Mutations in a minibinder and its interface with an antioxidant-domain protein

The target is the alkyl hydroperoxide reductase subunit C/thiol specific antioxidant domain-containing protein from Halobacteriales.

Target sequence: MSDGMQWIVRFELPNGGPGPETVASDDLAAEYDAIAVLLFRDHYCQVSRDRAAAYSDAVDAFLDEGIALVAGLPDSEDRADYWRERYDLDFPVLADAADATPDTEETAAGPGASAPAAMADGTPRFDAFADVELGVDSLPAVGVLDTSSKFPRLVHAEGGDTIQDCPSPEGALDAATDAVE

Starting binder: SRRRQRELRGQIEAVAPHSEDAREDAAFLKGDIARNGPEPIERMLAAAPEQYSPDKQELARLSIELYRAQQ

The predicted pose of the binder on its target:
Amino acid sequence: MSDGMQWIVRFELPNGGPGPETVASDDLAAEYDAIAVLLFRDHYCQVSRDRAAAYSDAVDAFLDEGIALVAGLPDSEDRADYWRERYDLDFPVLADAADATPDTEETAAGPGASAPAAMADGTPRFDAFADVELGVDSLPAVGVLDTSSKFPRLVHAEGGDTIQDCPSPEGALDAATDAVE
Amino acid sequence: SRRRQRELRGQIEAVAPHSEDAREDAAFLKGDIARNGPEPIERMLAAAPEQYSPDKQELARLSIELYRAQQ
Repeated sequence: MSDGMQWIVRFELPNGGPGPETVASDDLAAEYDAIAVLLFRDHYCQVSRDRAAAYSDAVDAFLDEGIALVAGLPDSEDRADYWRERYDLDFPVLADAADATPDTEETAAGPGASAPAAMADGTPRFDAFADVELGVDSLPAVGVLDTSSKFPRLVHAEGGDTIQDCPSPEGALDAATDAVE
Repeated sequence: SRRRQRELRGQIEAVAPHSEDAREDAAFLKGDIARNGPEPIERMLAAAPEQYSPDKQELARLSIELYRAQQ
């Protein structure tokens, strides 16, 4: 499926750390023209942690362009809280694990490293953000949701390349402004 | 053995006290390896080693060795 399909990415997810308990795409769409979603690979990923810090330093630049910045962690709300507090992040970190951790469950798979529940059968690590994850080659990654017309439509996804992974905040911001024009 | 386990725990502590992150990482690894065995972590690191710093790779190696010494 390609050109004629819209990937609508709606979410209402727990937010780690201070701020509202839940962040909903409908609320962000009412206030912003776009949502940039920074998807982390896993709790152990150093590149994801480095990107979180870089994007936190750049959050005002996104807001100045009418772009909300949020992050997704494919893990628990407690771990999302760790990220927000430990790294003093200026944007929400939303817990969005594709749930695969009952007491007796088999480990589910998703893209990226061999984290528990990952890759073994191609199942995404994210639930609400699964379509963003499926649109990139690797995590961490950035998706851009166009909210100028009310429904959050995935218009750009970037992650994984031959040298480095997730784009810089400057690159993501440029891509976001281009994609929603 | 218990001697080997003590040696590994000492090496983990040498890596872990570098930062609060290192202590959190050690706790994450211990819990995850205990629940799922070491193979998912091994595959995680092998699939994308550039996503994890040298210290994180060493911590994971030591944590896996500790688990195996306990078996």

All structures and binding effects here are computed rather than measured, so they may be mistaken.

1. Q: Is the Y52K variant a better binder than the starting design?
A: No, it is predicted to be far poorer, with no reliable placement on the target. The binder's loop residue Y52 hydrogen-bonds to target R41 and D42 and rests against target Y44 and C45. Lysine probably cannot replace the ring, and it brings a positive charge toward that arginine.

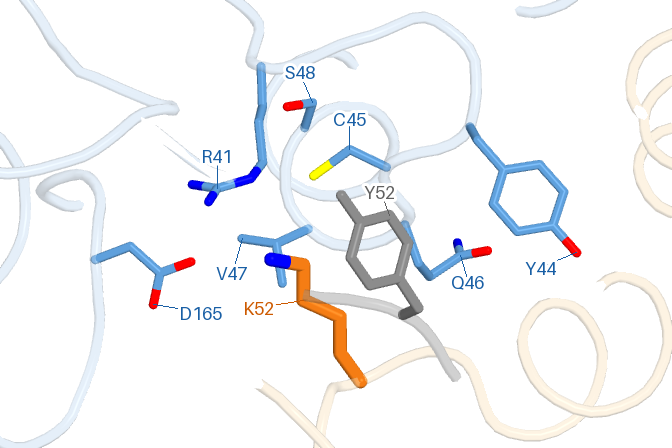
Y52K is overlaid on the earlier pose near target R41, Y44 and C45, with the old side chain gray, the new one orange and target residues blue. Dashes in these pictures mark polar contacts in a single prediction; the text counts only contacts that most of the models share.

2. Q: Is R43D, in helix 3, an upgrade?
A: No, it is a large predicted downgrade, and the binding pose becomes uncertain. Binder R43 has no lasting contact with the target, so the contacts do not explain the loss.

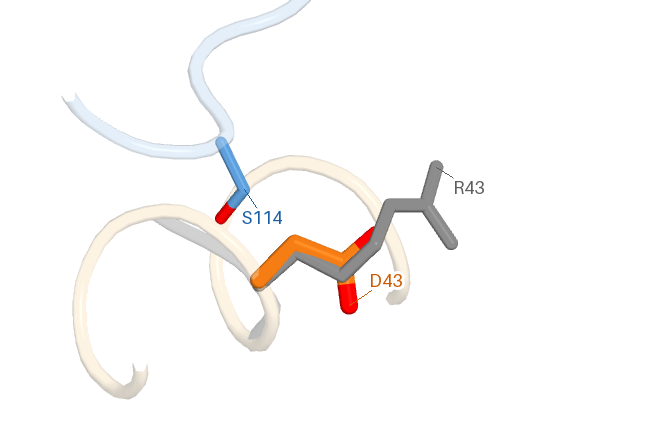
R43D is overlaid on the earlier pose, with target S114.

3. Q: With M44S, in helix 3, is binding tightened or loosened?
A: Greatly loosened, by the look of the prediction, which finds no dependable pose. Binder M44 lies against target Y44, and serine is probably too short and polar to support that ring.

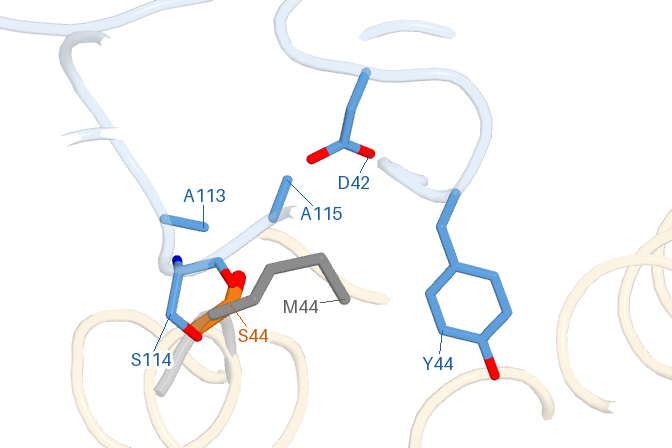
M44S is overlaid on the earlier pose, with target D42 and Y44.

4. Q: In what direction, if any, do E42R and M44S together move binding?
A: Sharply downward in the prediction, again without a convincing pose. Binder E42, in helix 3, has no stable target contact, and M44S alone is enough for such a loss. The starting design remains the running best.

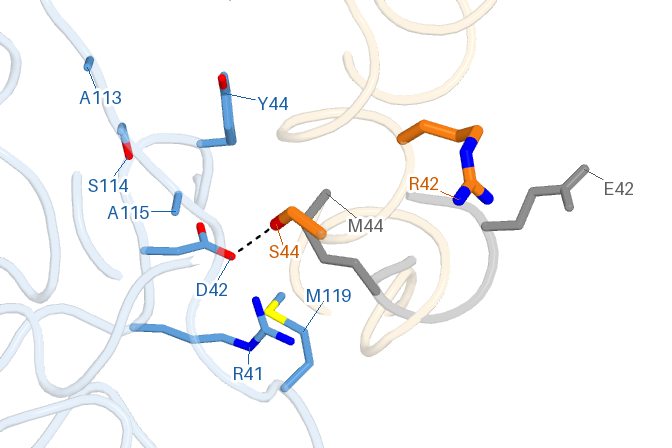
M44S and E42R are shown with target R41, D42 and Y44.

5. Q: What happens to binding with F28D, in helix 2?
A: Predicted binding increases, and this variant becomes the running best. Binder F28 leans on target H43, Y44 and R79. Aspartate stays against the first two and hydrogen-bonds to both, reaching target Y44 through a backbone bond. The pose shifts: binder L29 and D32 gain hydrogen bonds to target Y44, binder K56 loses one, and binder D32 forms a salt bridge with target R79. A small polar residue may let helix 2 settle more snugly.

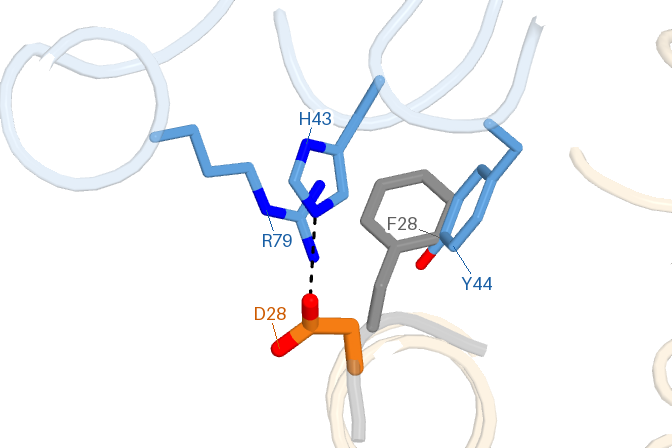
F28D is shown with target H43, Y44 and R79.

6. Q: Will Q51R and K56E let the binder engage the target more strongly?
A: No, far less strongly, as modelled. The binder's loop residue Q51 pairs its backbone with target Q46 and V47, and K56, in helix 4, hydrogen-bonds to target Y44 and Q46. In a shifted pose, these bonds give way to salt bridges from binder R51 to target E133 and from binder E56 to target R41. The new charge pairs apparently do not compensate, though neither mutation can be blamed alone.

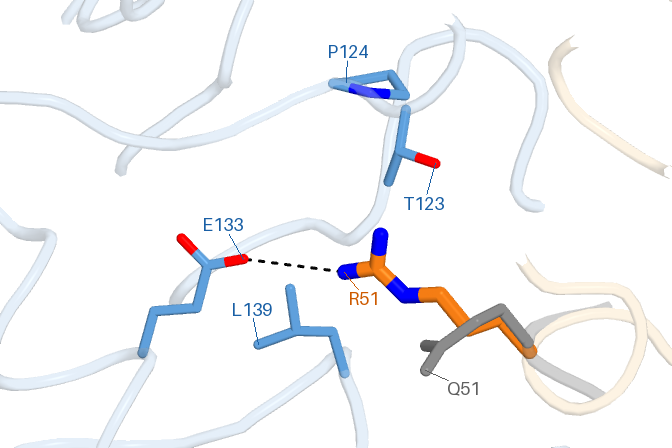
Q51R is shown with target T123 and E133, with the old binder overlaid on the new pose.

7. Q: Is the variant with E24D and K56V a better binder than the running best?
A: Yes, it is predicted to be far better, and both mutations are carried forward. In helix 2, binder D24 keeps the contact with target Y82 and adds a hydrogen bond to it. Binder V56 gives up lysine's hydrogen bonds and only grazes target Y44, but removes a positive charge near target R49. Binder Y52 also gains a hydrogen bond to target R41. Both reduced repulsion and the new bonds could contribute.

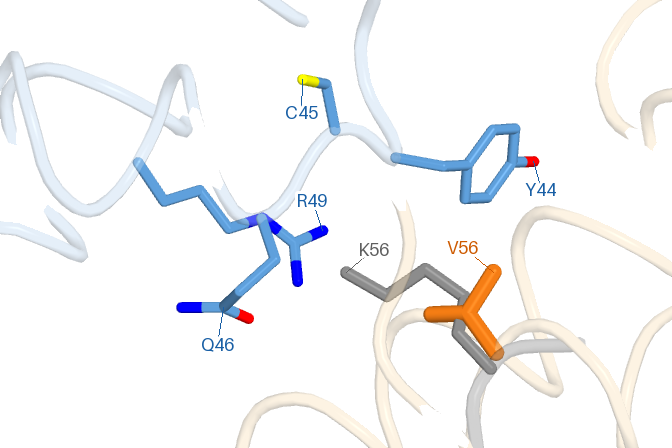
K56V is shown with target Y44, Q46 and R49.

8. Q: Is D32Q, in helix 2, an upgrade?
A: No, it is more of a predicted sidegrade and is not kept. Binder D32's hydrogen bond to target Y44 and salt bridge with target R79 give way to a hydrogen bond to that arginine. Binder D28 leaves target H43 and takes over both roles, which may explain the even result.

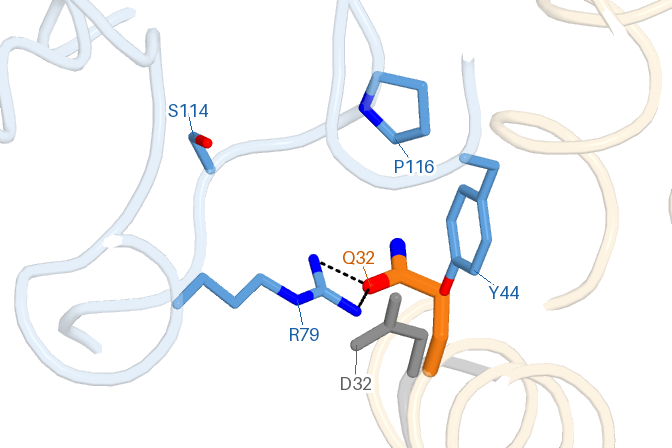
D32Q is shown with target Y44 and R79.

9. Q: With Q51F, is binding tightened or loosened?
A: Seemingly neither, as computed, so glutamine stays. Phenylalanine preserves the loop's backbone pairing with target Q46 and V47 and additionally reaches target P140, D161 and T162. The pairing may matter more than extra side-chain contact.

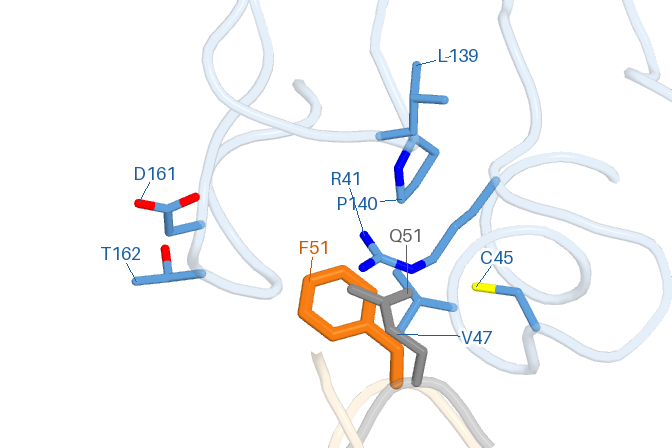
Q51F is shown with target V47, P140, D161 and T162.

10. Q: In what direction, if any, do L29K and Q51M move binding?
A: Steeply downward, according to the prediction. Binder K29, in helix 2, retains leucine's contacts with target Y44, while M51 keeps the loop's contacts and adds target I163, so the contacts do not explain the drop. A charge beside the tyrosine ring may be costly, but L29K is not tested alone.

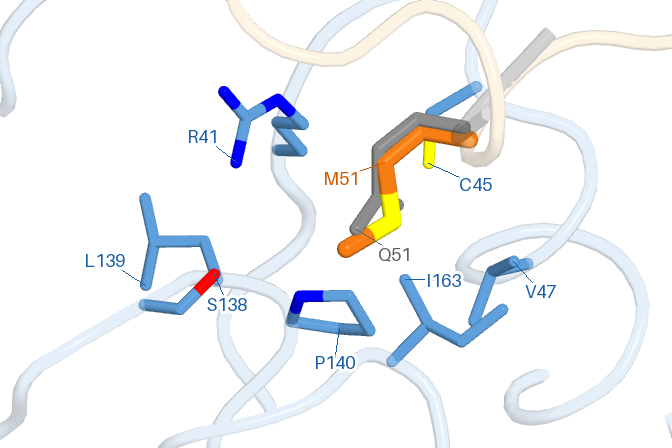
Q51M is shown with target R41, C45, V47 and I163.

11. Q: What happens to binding with I41L and Y52Q?
A: Predicted binding decreases. In helix 3, I41L loses only a faint touch on target Y44. Binder Q52 still meets that residue but lacks tyrosine's hydrogen bonds to target R41 and D42. Binder Q51 gains a bond to target R41 and loses its backbone pairing with target V47. Given Y52K, the missing tyrosine is the likelier cause.

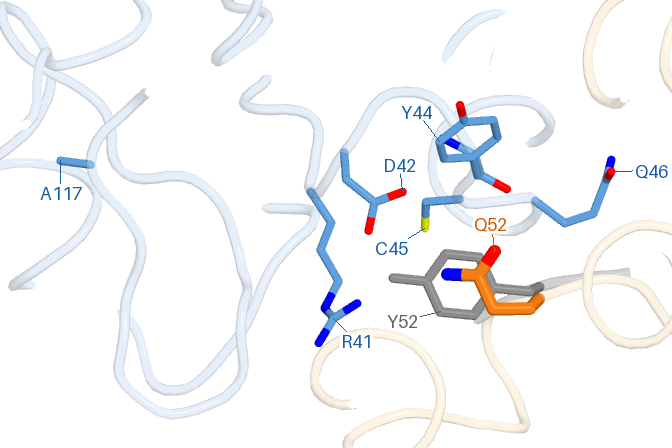
Y52Q is shown with target R41, D42, Y44 and C45.

12. Q: Will R35L and S53P let the binder engage the target more strongly?
A: No, it is expected to engage much less strongly. In helix 2, R35L removes a like charge near target R79 and leaves leucine skimming target A109 and A113. In the loop, P53 presses against target Q46 more than serine does. However, the pose shifts and binder Q51 loses its backbone bond with target V47. Proline may distort the loop, although its effect is not isolated.

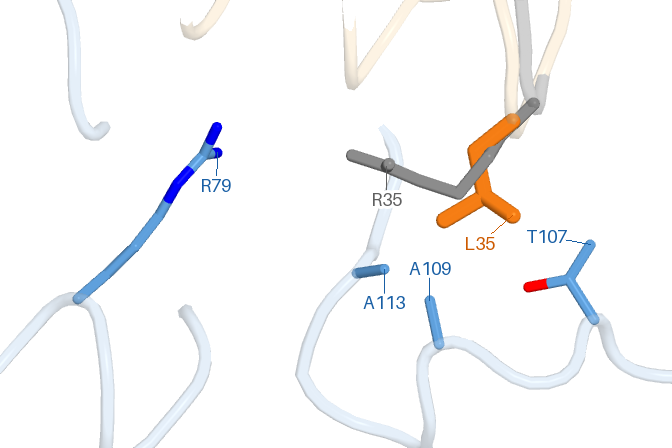
R35L is shown with target R79, A109 and A113.

13. Q: Is the variant with E20D and R43H a better binder than the running best?
A: No, they are predicted to be on par, and neither mutation is kept. In helix 2, the shorter D20 loses the salt bridge with target R86, suggesting that it is dispensable. Binder position 43 remains marginal: arginine brushes target P116 and A118, and histidine only the latter.

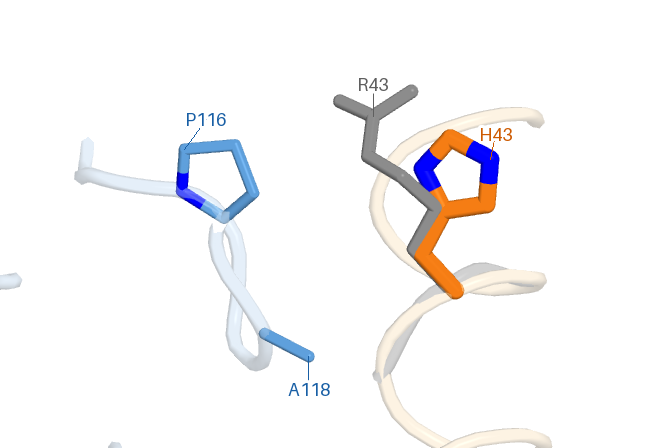
R43H is shown with target P116 and A118.

14. Q: Is E20P with P40A an upgrade?
A: No, it is modelled as a sidegrade, and the running best stands. Binder P20 also gives up the salt bridge with target R86. In helix 3, A40 touches target P116 and A117 as lightly as proline does.

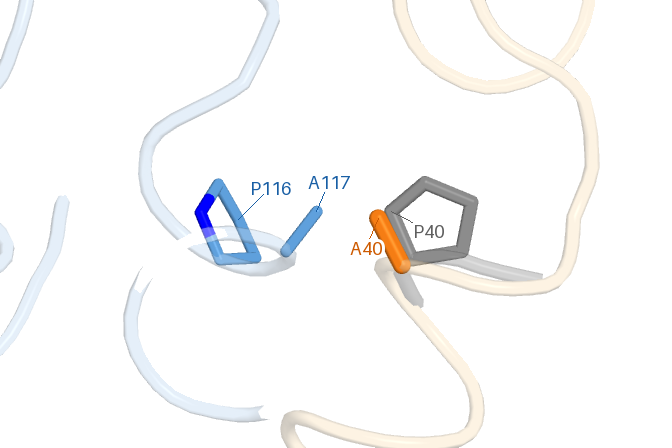
P40A is shown with target P116 and A117.

15. Q: With D24E and P38S, is binding tightened or loosened?
A: Neither, by the look of the prediction, so both are set aside. Binder E24 stays against target Y82 without the hydrogen bond, and position 38, in helix 3, has no persistent target contact either way. Since undoing E24D costs little here, K56V probably supplies most of the gain in variant 7.

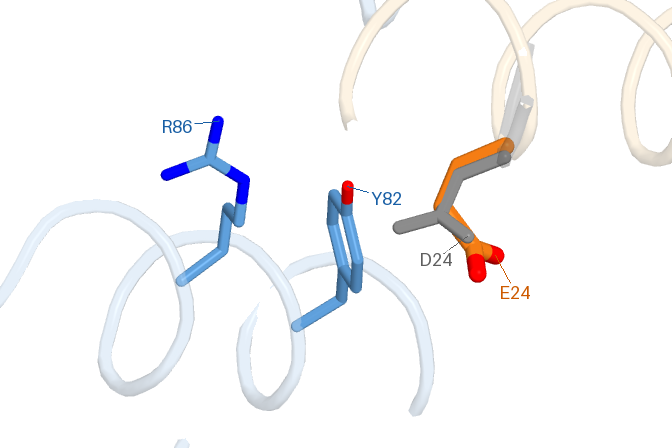
D24E is shown with target Y82 and R86.

16. Q: In what direction, if any, does D32K move binding?
A: In no direction: predicted binding stays put, and aspartate is retained. Lysine trades the bonds to target Y44 and R79 for a salt bridge with target D75, while hydrogen bonds along binder helix 2 rearrange. With both charges nearby, this patch seems to accept either sign.

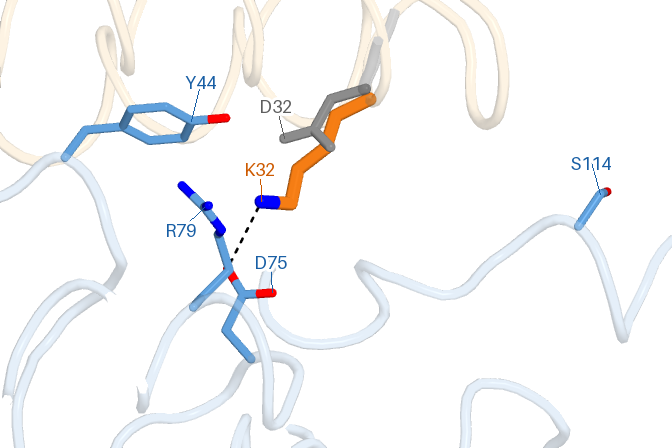
D32K is shown with target Y44, D75 and R79.

17. Q: What happens to binding with A47G, in helix 3?
A: Computed binding stays about the same, and the running best is unchanged. Binder A47 only brushes target R41, so glycine probably has little to lose.

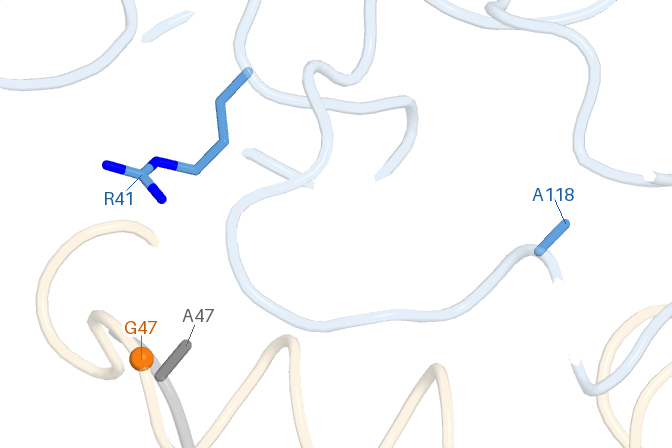
A47G is shown with target R41 and A118.

The overall best is variant 7, which carries E24D, F28D and K56V and is predicted to bind far better than the start.

Final binder: SRRRQRELRGQIEAVAPHSEDARDDAADLKGDIARNGPEPIERMLAAAPEQYSPDVQELARLSIELYRAQQ

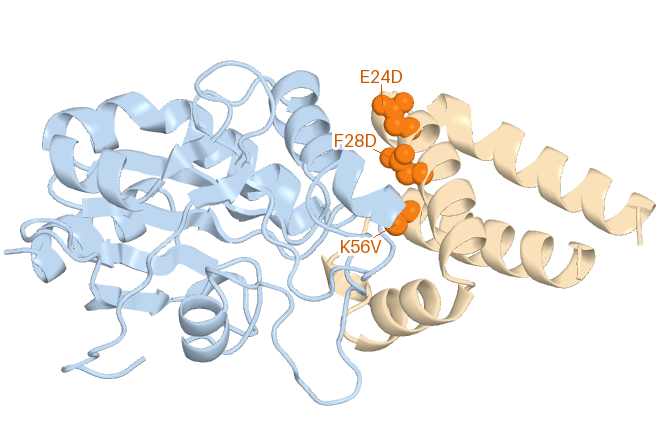
The final complex is shown with the target pale blue, the binder pale orange and the side chains that differ from the start as orange spheres.

The predictions favor a binder that surrounds target Y44 with hydrophobic side chains at L29 and M44 and a tyrosine at 52, which also hydrogen-bonds to target R41 and D42. They favor keeping the backbone of binder position 51 paired with target Q46 and V47, with glutamine or phenylalanine serving about equally. Helix 2 presents an acidic face, with binder D21 and D25 pairing with target R49, and aspartate preferred to phenylalanine at 28, beside target H43. At binder position 56, near target R49, neutral valine appears preferable to lysine.

Binder positions 20, 32, 40 and 47 tolerate the mutations tried, and 24 accepts either acid. The predictions argue against replacing binder Y52, shrinking M44 to serine or putting aspartate at 43. Less certainly, because those mutations come in pairs, they also disfavor lysine at 29, arginine at 51 with glutamate at 56, and proline at 53.